# Substitutions in an antibody Fv against a bacterial transcriptional regulator

The starting design is an antibody Fv, a pair of heavy and light variable domains, modelled against a putative bacterial transcriptional regulator with C-terminal CBS domains. The target sequence may cover just one domain of that protein. All structures and binding effects described here come from computation rather than measurement.

Target: MSIAFEKLKARLLANPKVKAEYDALAPEFEIAAELLRARLRAGLSQAELAARMGTSQSTIARLENGQTLPSTKTLLRFAEATGSKMHVRLSAA

Starting design: VH: QVQLQESGPGLVAPSQSLSITCTVSGFSLTSYAVNWVRQPPGKGLEWLGMIAYVGYTNYNSALKSRLSISKDNSKSQVFLKMNSLHTDDTARYYCARDLQGALGYWGQGTTVTVSS VL: DIVLTQSPASLSASVGETVTITCRASGNVLKNLAWYQQKQGKSPQLLVYYASSLFDGVPSRFSGSGSGTQYSLKINSLQPDDFGSYYCQHRGDDMTFGGGTKLEIK

Here is the predicted structure of the unmutated complex.
């Protein structure tokens, strides 16, 4: 469990301008946060993960910053390389 | 050259708190995570937790209520705090840096004895 | 969480022999398994990461293998310096270590 990451997120979102920008991109940021968490949990650098996935470090950086929306195939490869399991859930608003 | 070195109190009374400092060199705490691992005398290794470069922390779920890991990037120091000590917390305490998903670089460890 | 069971808990072997130490995981660890050597009074040292990748400077007589729930560390042509304790390690939600295998000279 990563309590510190959620505390960091809460501090940033206390700024109304940051929260407004975050809410507009929330799905992308939520995916990016999970990818970052998976890599950090696995103890891998961006370069080390990129090597396992057969891609570039800059691709990992863009995924983890929310700049690129990953395909399901990319999510599965990321999960495998980090020893994670992917579960997808769509909840009612 | 990657180096880690632990510094701790040696002897601590039960019910008190433990504070250990890991001083690192040869790498930046803004780029790499550091882990804490302990080893009771004559026993195996037990992971305590970690702090990543962005401040993400993760703790051994059995111990998390008593643990806090923090760092000071400018001093190249990582801090372990453990509250409510008992004699079972007697161990050699290590800090170690990640490499390829494993612990590639270890400090020499510091022994902490919890005794009245 | 994942429990790692090492076997044997201890073994005796002669210099020049080949030994294999096993690590069984309670669930699929997807090759996220490492091996460490610890000599008496010293810090653990990484031997193998990602199941089979040899850490730089580790002699090639060490090798790791396995997938899923079954992993092994093989040491060919044991040298006097190889005696000590060996631990496997997995990294999931928690990081966990096996109980260790003590390798003694016969």
């Amino acid at each position: 469990m990563s309590i510190a990451f959620e505390k960091l997120k809460a501090r940033l979102l206390a700024n109304p301008k940051v929260k407004a920008e975050y809410d507009a991109l929330a799905p992308e940021f939520e995916i990016a946060a999970e990818l970052l968490r998976a890599r950090l949990r696995a103890g891998l650098s961006q370069a080390e993960l990129a090597a396992r996935m057969g891609t570039s470090q800059s691709t990992i950086a863009r995924l983890e910053n929310g700049q690129t929306l990953p395909s399901t195939k990319t999510l599965l490869r990321f999960a495998e390389a980090t020893g994670s399991k992917m579960h997808v859930r769509l909840s009612a608003a | 050259q990657v180096q880690l070195q632990e510094s701790g109190p040696g002897l601590v009374a039960p019910s008190q708190s433990l504070s250990i400092t890991c001083t690192v060199s040869g790498f930046s705490l803004t780029s790499y995570a550091v882990n804490w691992v302990r080893q009771p005398p004559g026993k195996g290794l037990e992971w305590l937790g970690m702090i990543a470069y962005v401040g993400y922390t993760n703790y051994n779920s059995a111990l998390k209520s008593r643990l806090s890991i923090s760092k000071d990037n400018s001093k190249s120091q990582v801090f372990l705090k453990m509250n409510s000590l008992h004699t079972d917390d007697t161990a050699r305490y290590y800090c170690a840096r990640d490499l390829q998903g494993a612990l590639g670089y270890w400090g020499q460890g510091t022994t902490v004895t919890v005794s009245s | 969480d994942i429990v790692l069971t090492q076997s044997p808990a201890s073994l005796s072997a002669s210099v020049g022999e080949t030994v294999t130490i096993t690590c069984r995981a309670s669930g699929n660890v997807l090759k996220n398994l490492a091996w460490y050597q610890q000599k008496q009074g010293k810090s653990p040292q990484l031997l193998v990461y990602y199941a089979s990748s040899l850490f730089d400077g580790v002699p090639s007589r060490f090798s790791g293998s396995g997938s899923g729930t079954q992993y092994s560390l093989k040491i060919n042509s044991l040298q006097p310096d190889d005696f000590g304790s060996y631990y496997c390690q997995h990294r999931g939600d928690d990081m966990t270590f096996g109980g260790g295998t003590k390798l003694e000279i016969k």

Residues are numbered sequentially along each chain, without an antibody numbering scheme, and the binder's are marked heavy or light.

The Fv sits over a short target loop, G43 and L44, and the helices on either side. In CDR-H2, heavy A52, Y53 and Y56 lie against target L40, with heavy Y53 also hydrogen bonding to target R39 and heavy Y56 reaching target R37. In CDR-H3, heavy D98 and G101 meet target G43, while the backbone of heavy Q100 hydrogen bonds to target E48 and R52. Light N32 and Y50 also engage target R52, and light R91 rests on target A42 and hydrogen bonds to the backbone of target R41.

1. What happens with Y to I at heavy position 56, where the tyrosine lies against target R37 and L40? The result is a large predicted loss, and the starting design remains the running best. The candidate cannot be placed reliably on the target, so its contacts are unknown. A broad ring probably covers the leucine and the arginine's stem in a way that a compact, branched side chain cannot.

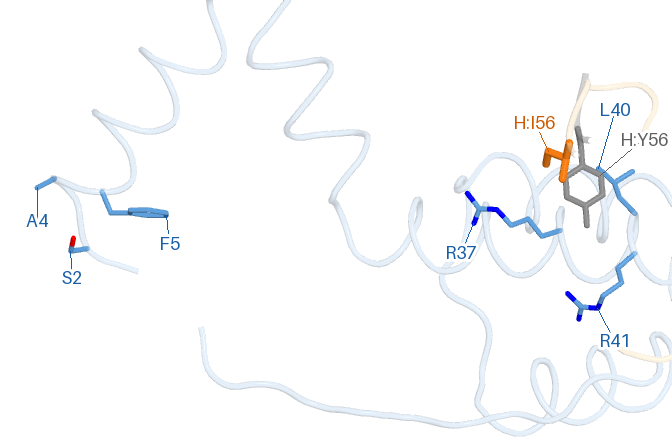
Y to I at heavy position 56, with the old side chain in gray, the new one in orange, and target residues including R37, L40 and R41 in blue. Each close-up shows one of several predicted models, with close polar atoms joined by dashes; the discussion ignores those that don't recur across predictions.

2. Heavy Q100 rests against target E48 and uses its backbone to hydrogen bond to target E48 and R52; how does Q to H at position 100 fare? It is predicted to boost binding and becomes the running best. Histidine keeps those contacts and adds a further hydrogen bond to target E48. Its ring can donate a hydrogen to a carboxylate, which plausibly accounts for the gain.

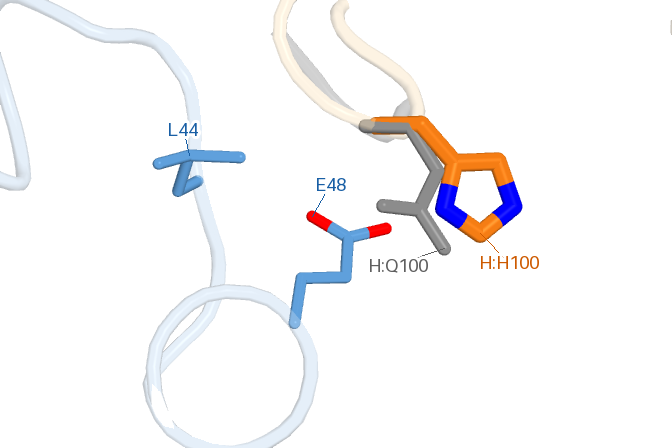
Q to H at heavy position 100, beside target L44 and E48.

3. In the running best, light N32 in CDR-L1 hydrogen bonds to target R52 and to the backbone of target E80; what does N to T at position 32 do? This candidate is a far poorer predicted binder and is set aside. No dependable bound structure emerges. Threonine is also polar, but it is shorter and may be unable to bridge these partners as an amide does.

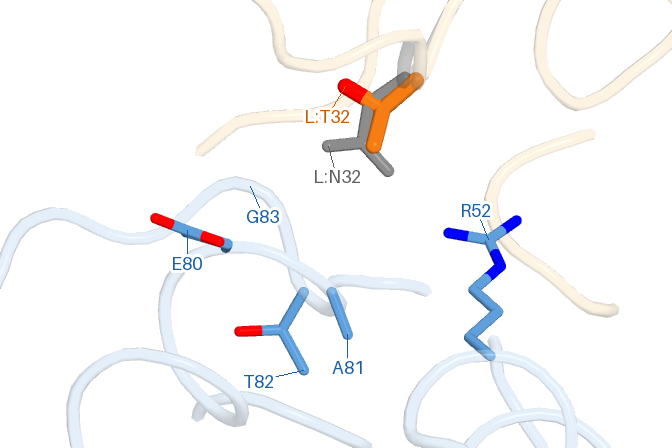
N to T at light position 32, overlaid on the earlier design's pose near target R52 and E80 to G83.

4. What follows from Y to G at light position 50, where the CDR-L2 tyrosine leans on target R52? Predicted binding falls sharply, so the tyrosine stays. The candidate's position on the target is uncertain. Aromatic rings make good partners for arginine's flat, positively charged end, and removing the side chain probably takes away that support.

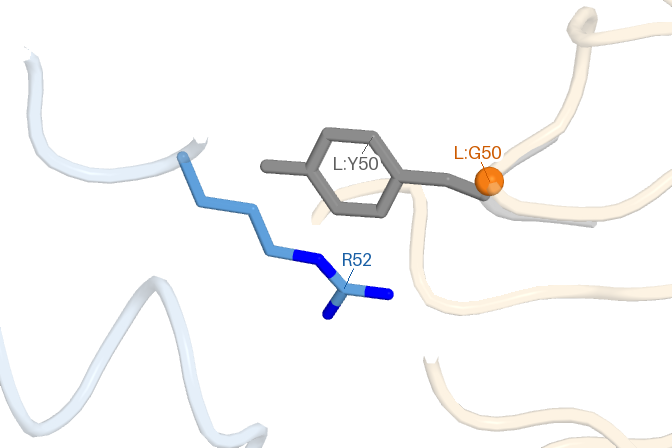
Y to G at light position 50, shown on the earlier design's pose with target R52.

5. How about N to M at light position 32, replacing the amide that links target R52 and the backbone of target E80? The substitution brings a large predicted loss and is not kept. It yields no trustworthy pose. Methionine has ample reach but hydrogen bonds poorly. Taken with threonine, it suggests that this site needs a donor and an acceptor held at the distance asparagine provides.

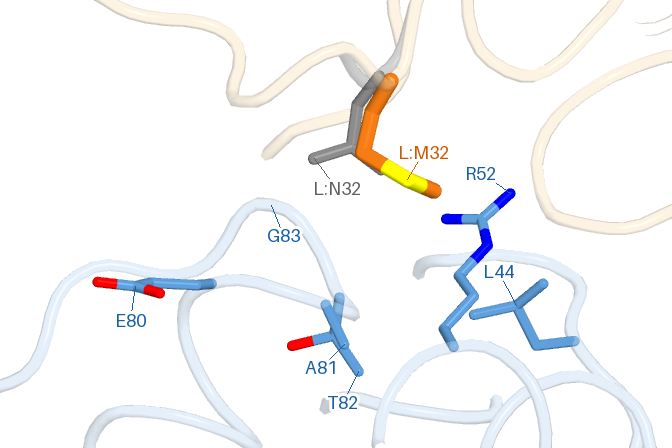
N to M at light position 32, laid onto the earlier design's pose among target residues including L44, R52 and E80.

6. Heavy D98 sits against G43 in the target's loop; what is the effect of D to Y at position 98? It is predicted to diminish binding greatly, and the running best is unchanged. The modelled complex is too uncertain to supply new contacts. A large ring may not fit so close to the target backbone, and the lost carboxylate may also have helped to shape CDR-H3.

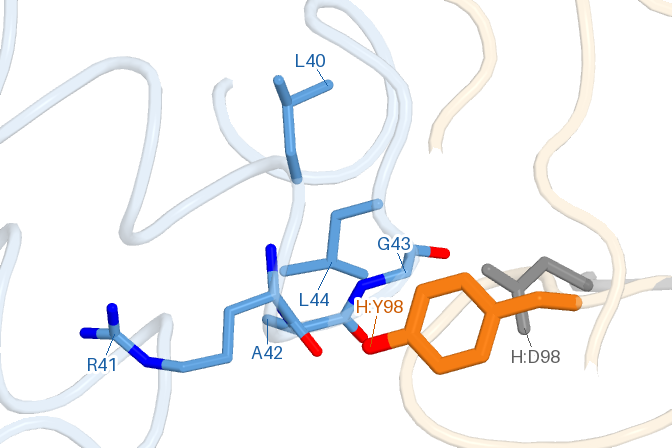
D to Y at heavy position 98, superimposed on the earlier design's pose beside target L40 to L44.

7. What comes of G to R at heavy position 101, where glycine makes a backbone-to-backbone hydrogen bond with target G43? A much poorer predicted binder results, so glycine is retained. The candidate has no well-defined placement. Such a bond requires the main chains to approach closely, and a long arginine side chain probably holds them apart. Its charge may also be unwelcome near target R52.

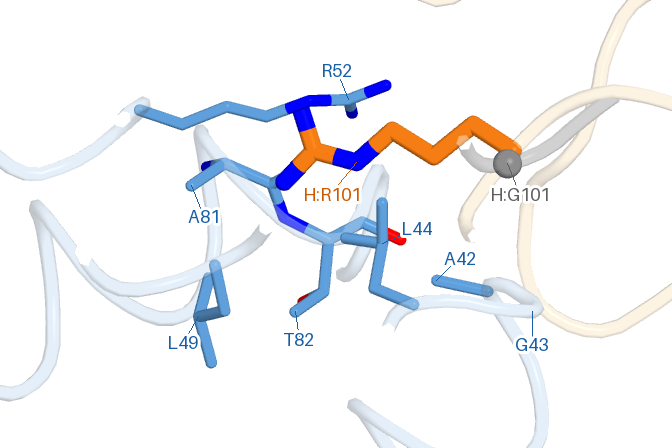
G to R at heavy position 101, set on the earlier design's pose with target residues including G43, L44 and R52.

8. Heavy V54 in CDR-H2 only grazes target S2 and L40; how does V to P at position 54 turn out? Predicted binding is about the same, and the running best keeps valine. Proline settles against target F5, but neighbouring heavy Y53 loses its hydrogen bond to target R39 and its contact with target L40. The new contact and the lost ones appear roughly to cancel.

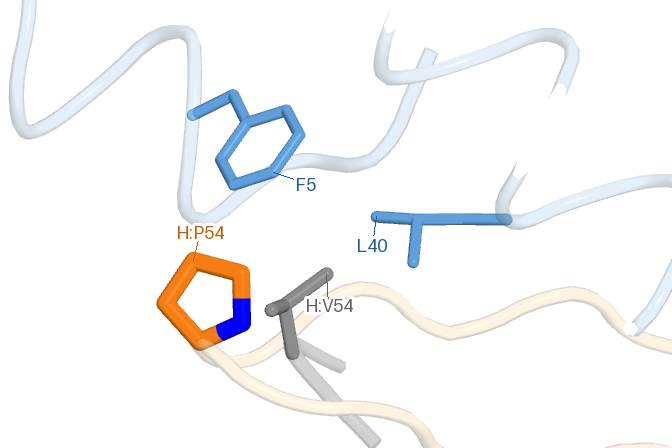
V to P at heavy position 54, with target F5 and L40.

9. What does L to H at light position 30 do, given that this CDR-L1 leucine lies against target E80? It gives a predicted gain and joins heavy H100 in the running best. Histidine rests against the same glutamate, with no new hydrogen bond evident. A polar ring may be a more suitable neighbour for a carboxylate than an aliphatic side chain, although the contacts alone do not establish why.

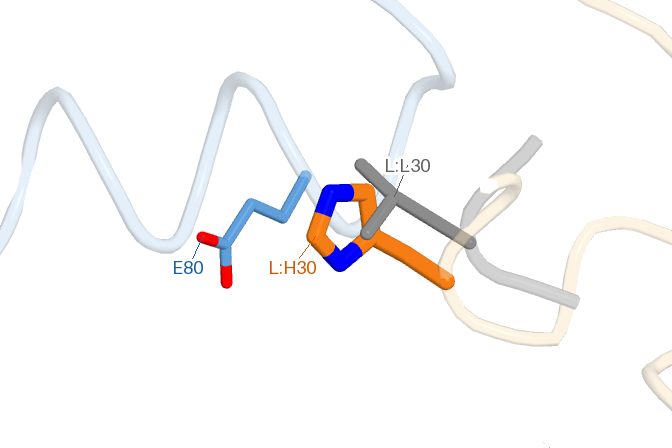
L to H at light position 30, next to target E80.

10. How does G to P at heavy position 101 fare, at the residue whose backbone pairs with that of target G43? The predicted loss is large, and the substitution is dropped. No reliable binding arrangement is found. Proline lacks a backbone NH and restricts the main chain's angles, so it could disrupt the hydrogen bond or the loop shape behind it. Like arginine, it also adds bulk where glycine has none.

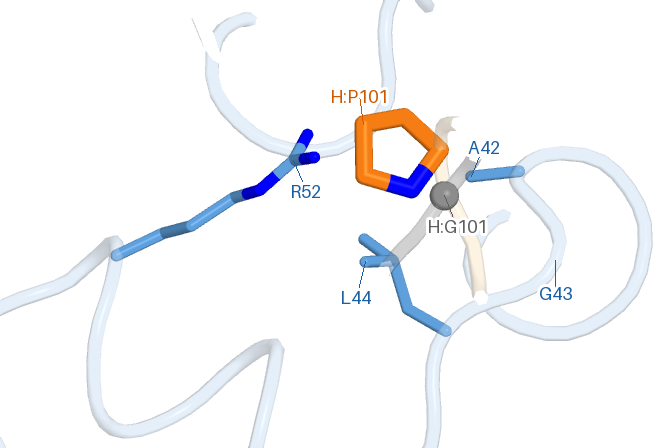
G to P at heavy position 101, overlaid on the earlier design's pose near target A42, G43, L44 and R52.

11. Heavy L99 in CDR-H3 makes only faint contact with target E48; what happens with L to D at position 99? The candidate is a better predicted binder and becomes the running best, carrying both histidines with it. Aspartate likewise just brushes target E48, while heavy Y56 loses contact with target R37 and heavy H100 loses its added hydrogen bond to target E48. These contacts do not explain the gain, especially with an acid placed near another acid. An effect on the loop's own shape or solvation is one possibility.

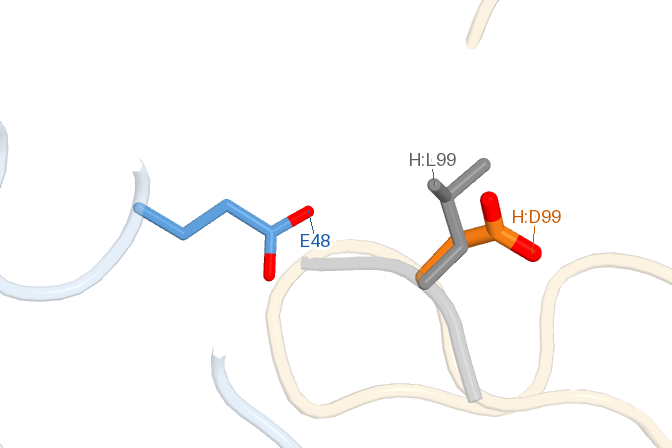
L to D at heavy position 99, with target E48.

12. What is the result of D to E at heavy position 98, where aspartate lies against target G43? This is predicted to diminish binding severely, so aspartate stays. The candidate's contacts cannot be assigned with confidence. Glutamate preserves the charge and adds only a methylene group, so charge alone seems insufficient. Both it and tyrosine are larger than aspartate, which points to a tight space or a need for aspartate's exact geometry.

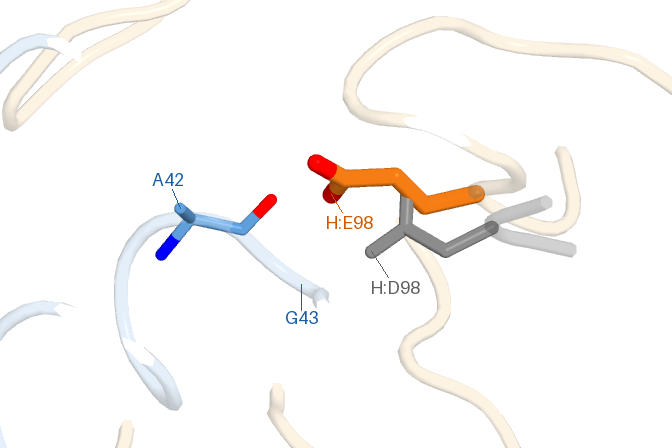
D to E at heavy position 98, beside target A42 and G43.

13. The ring of light Y50 rests on target R52; how does Y to E at position 50 compare? It makes a far poorer predicted binder and is not carried forward. A salt bridge to the arginine is conceivable, but no credible pose supports one. Since glycine also fares badly here, the likely requirement is a broad surface against the arginine, which an opposite charge does not replace.

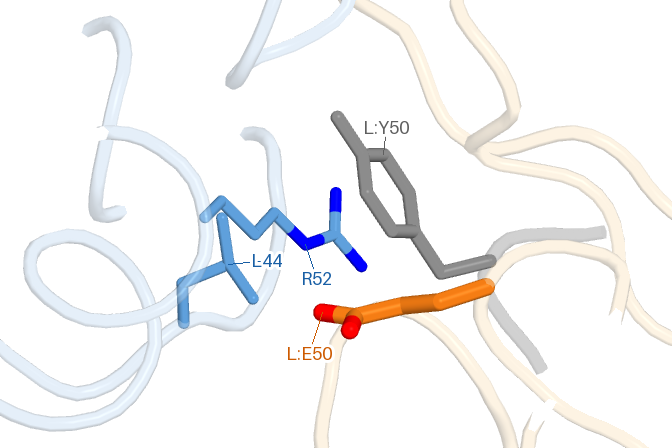
Y to E at light position 50, laid onto the earlier design's pose with target L44 and R52.

14. What about H to Y at light position 30, where histidine now contacts target E80? There is little change in predicted binding, and histidine remains in the running best. Tyrosine lies against the same glutamate, and heavy Y56 regains its contact with target R37. Both residues offer a ring with a polar group, which may be why they perform alike at a site where histidine improves on leucine.

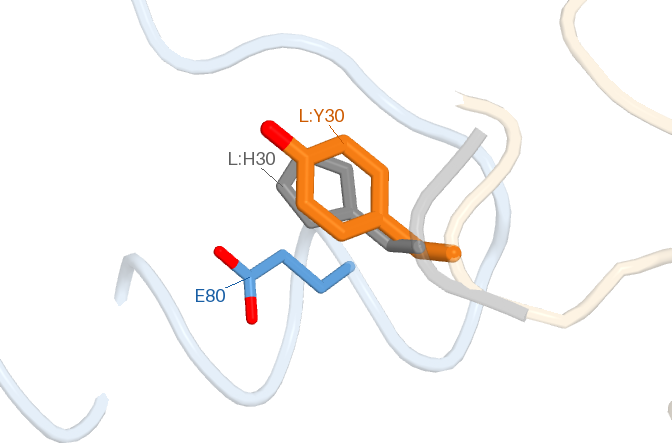
H to Y at light position 30, alongside target E80.

15. Heavy M50 in CDR-H2 scarcely reaches target L40 and R41; what does M to E at position 50 bring? It brings a large predicted loss, and methionine is kept. The bound arrangement becomes uncertain, and such slight original contacts do not account for so large an effect. This position is often partly buried near the junction of the heavy and light domains, where a charge could disturb the support for the binding loops.

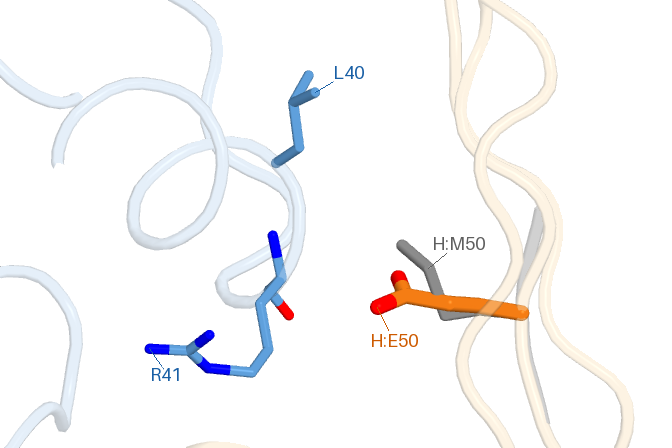
M to E at heavy position 50, shown on the earlier design's pose near target L40 and R41.

16. What happens with G to Y at heavy position 101, where the main chain hydrogen bonds to that of target G43? Binding is predicted to diminish steeply, leaving the running best as it is. No convincing placement is obtained. Arginine, proline and tyrosine differ widely in chemistry yet share this outcome, suggesting that glycine's small size or backbone freedom is what matters.

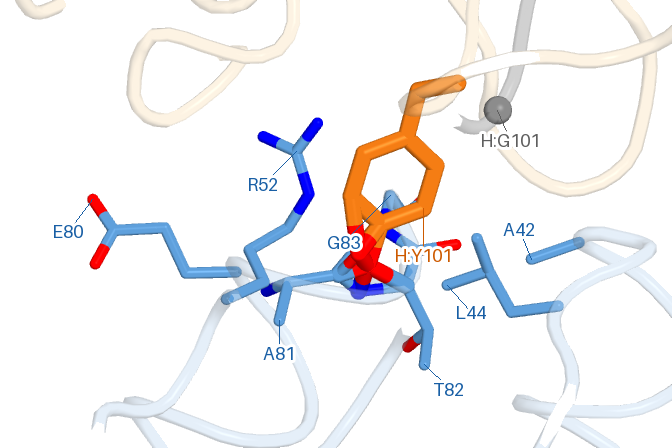
G to Y at heavy position 101, among target residues including A42, L44, R52 and E80.

17. Light D93 in CDR-L3 has only glancing contact with target R41 and G83; what is the effect of D to E at position 93? Predicted binding is essentially unchanged, and the substitution is not adopted. Glutamate stays at the fringe of the same residues, while heavy Y56 recovers contact with target R37. There is probably spare room at this edge, in contrast to heavy position 98, where the same lengthening is costly.

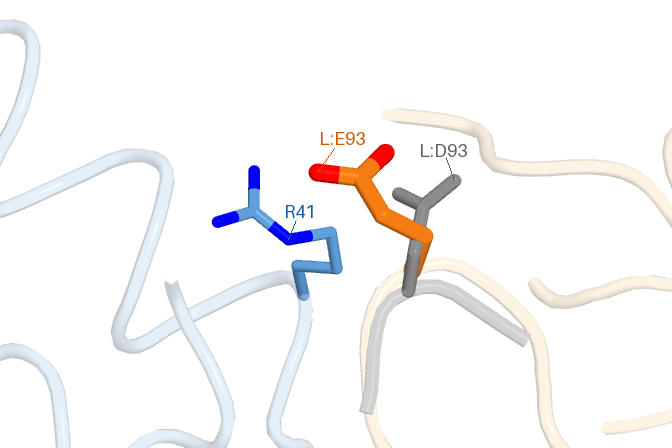
D to E at light position 93, near target R41.

The best design overall is candidate 11, which combines Q to H at heavy position 100, L to H at light position 30 and L to D at heavy position 99. It is a far better predicted binder than the starting design, and its interface is modelled with confidence.

Final design: VH: QVQLQESGPGLVAPSQSLSITCTVSGFSLTSYAVNWVRQPPGKGLEWLGMIAYVGYTNYNSALKSRLSISKDNSKSQVFLKMNSLHTDDTARYYCARDDHGALGYWGQGTTVTVSS VL: DIVLTQSPASLSASVGETVTITCRASGNVHKNLAWYQQKQGKSPQLLVYYASSLFDGVPSRFSGSGSGTQYSLKINSLQPDDFGSYYCQHRGDDMTFGGGTKLEIK

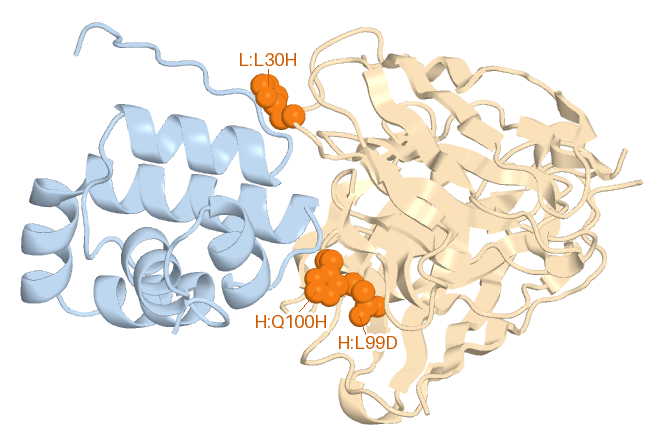
The whole final complex, with the target in pale blue, the binder in pale orange and the side chains that differ from the start as orange spheres.

The predictions favor a binder that fits closely around target G43 and supports target R52. At the loop, that means glycine at heavy 101 for backbone pairing and a short aspartate at heavy 98. At the arginine, it means the amide of light N32 and the ring of light Y50. Tyrosine is also favored at heavy 56, lying on target L40 and R41 in the final model. Heavy A52, Y53, V54 and N58 and light R91 complete the contact with that helix, though of these only heavy V54 is varied.

The predicted gains come from polar residues near the target's glutamates: histidine at heavy 100 and aspartate at heavy 99 near target E48, and histidine at light 30 against target E80, where tyrosine does about as well. The predictions argue against enlarging heavy 98 or 101, removing the rings at heavy 56 or light 50, replacing the amide at light 32, or putting an acid in place of heavy M50.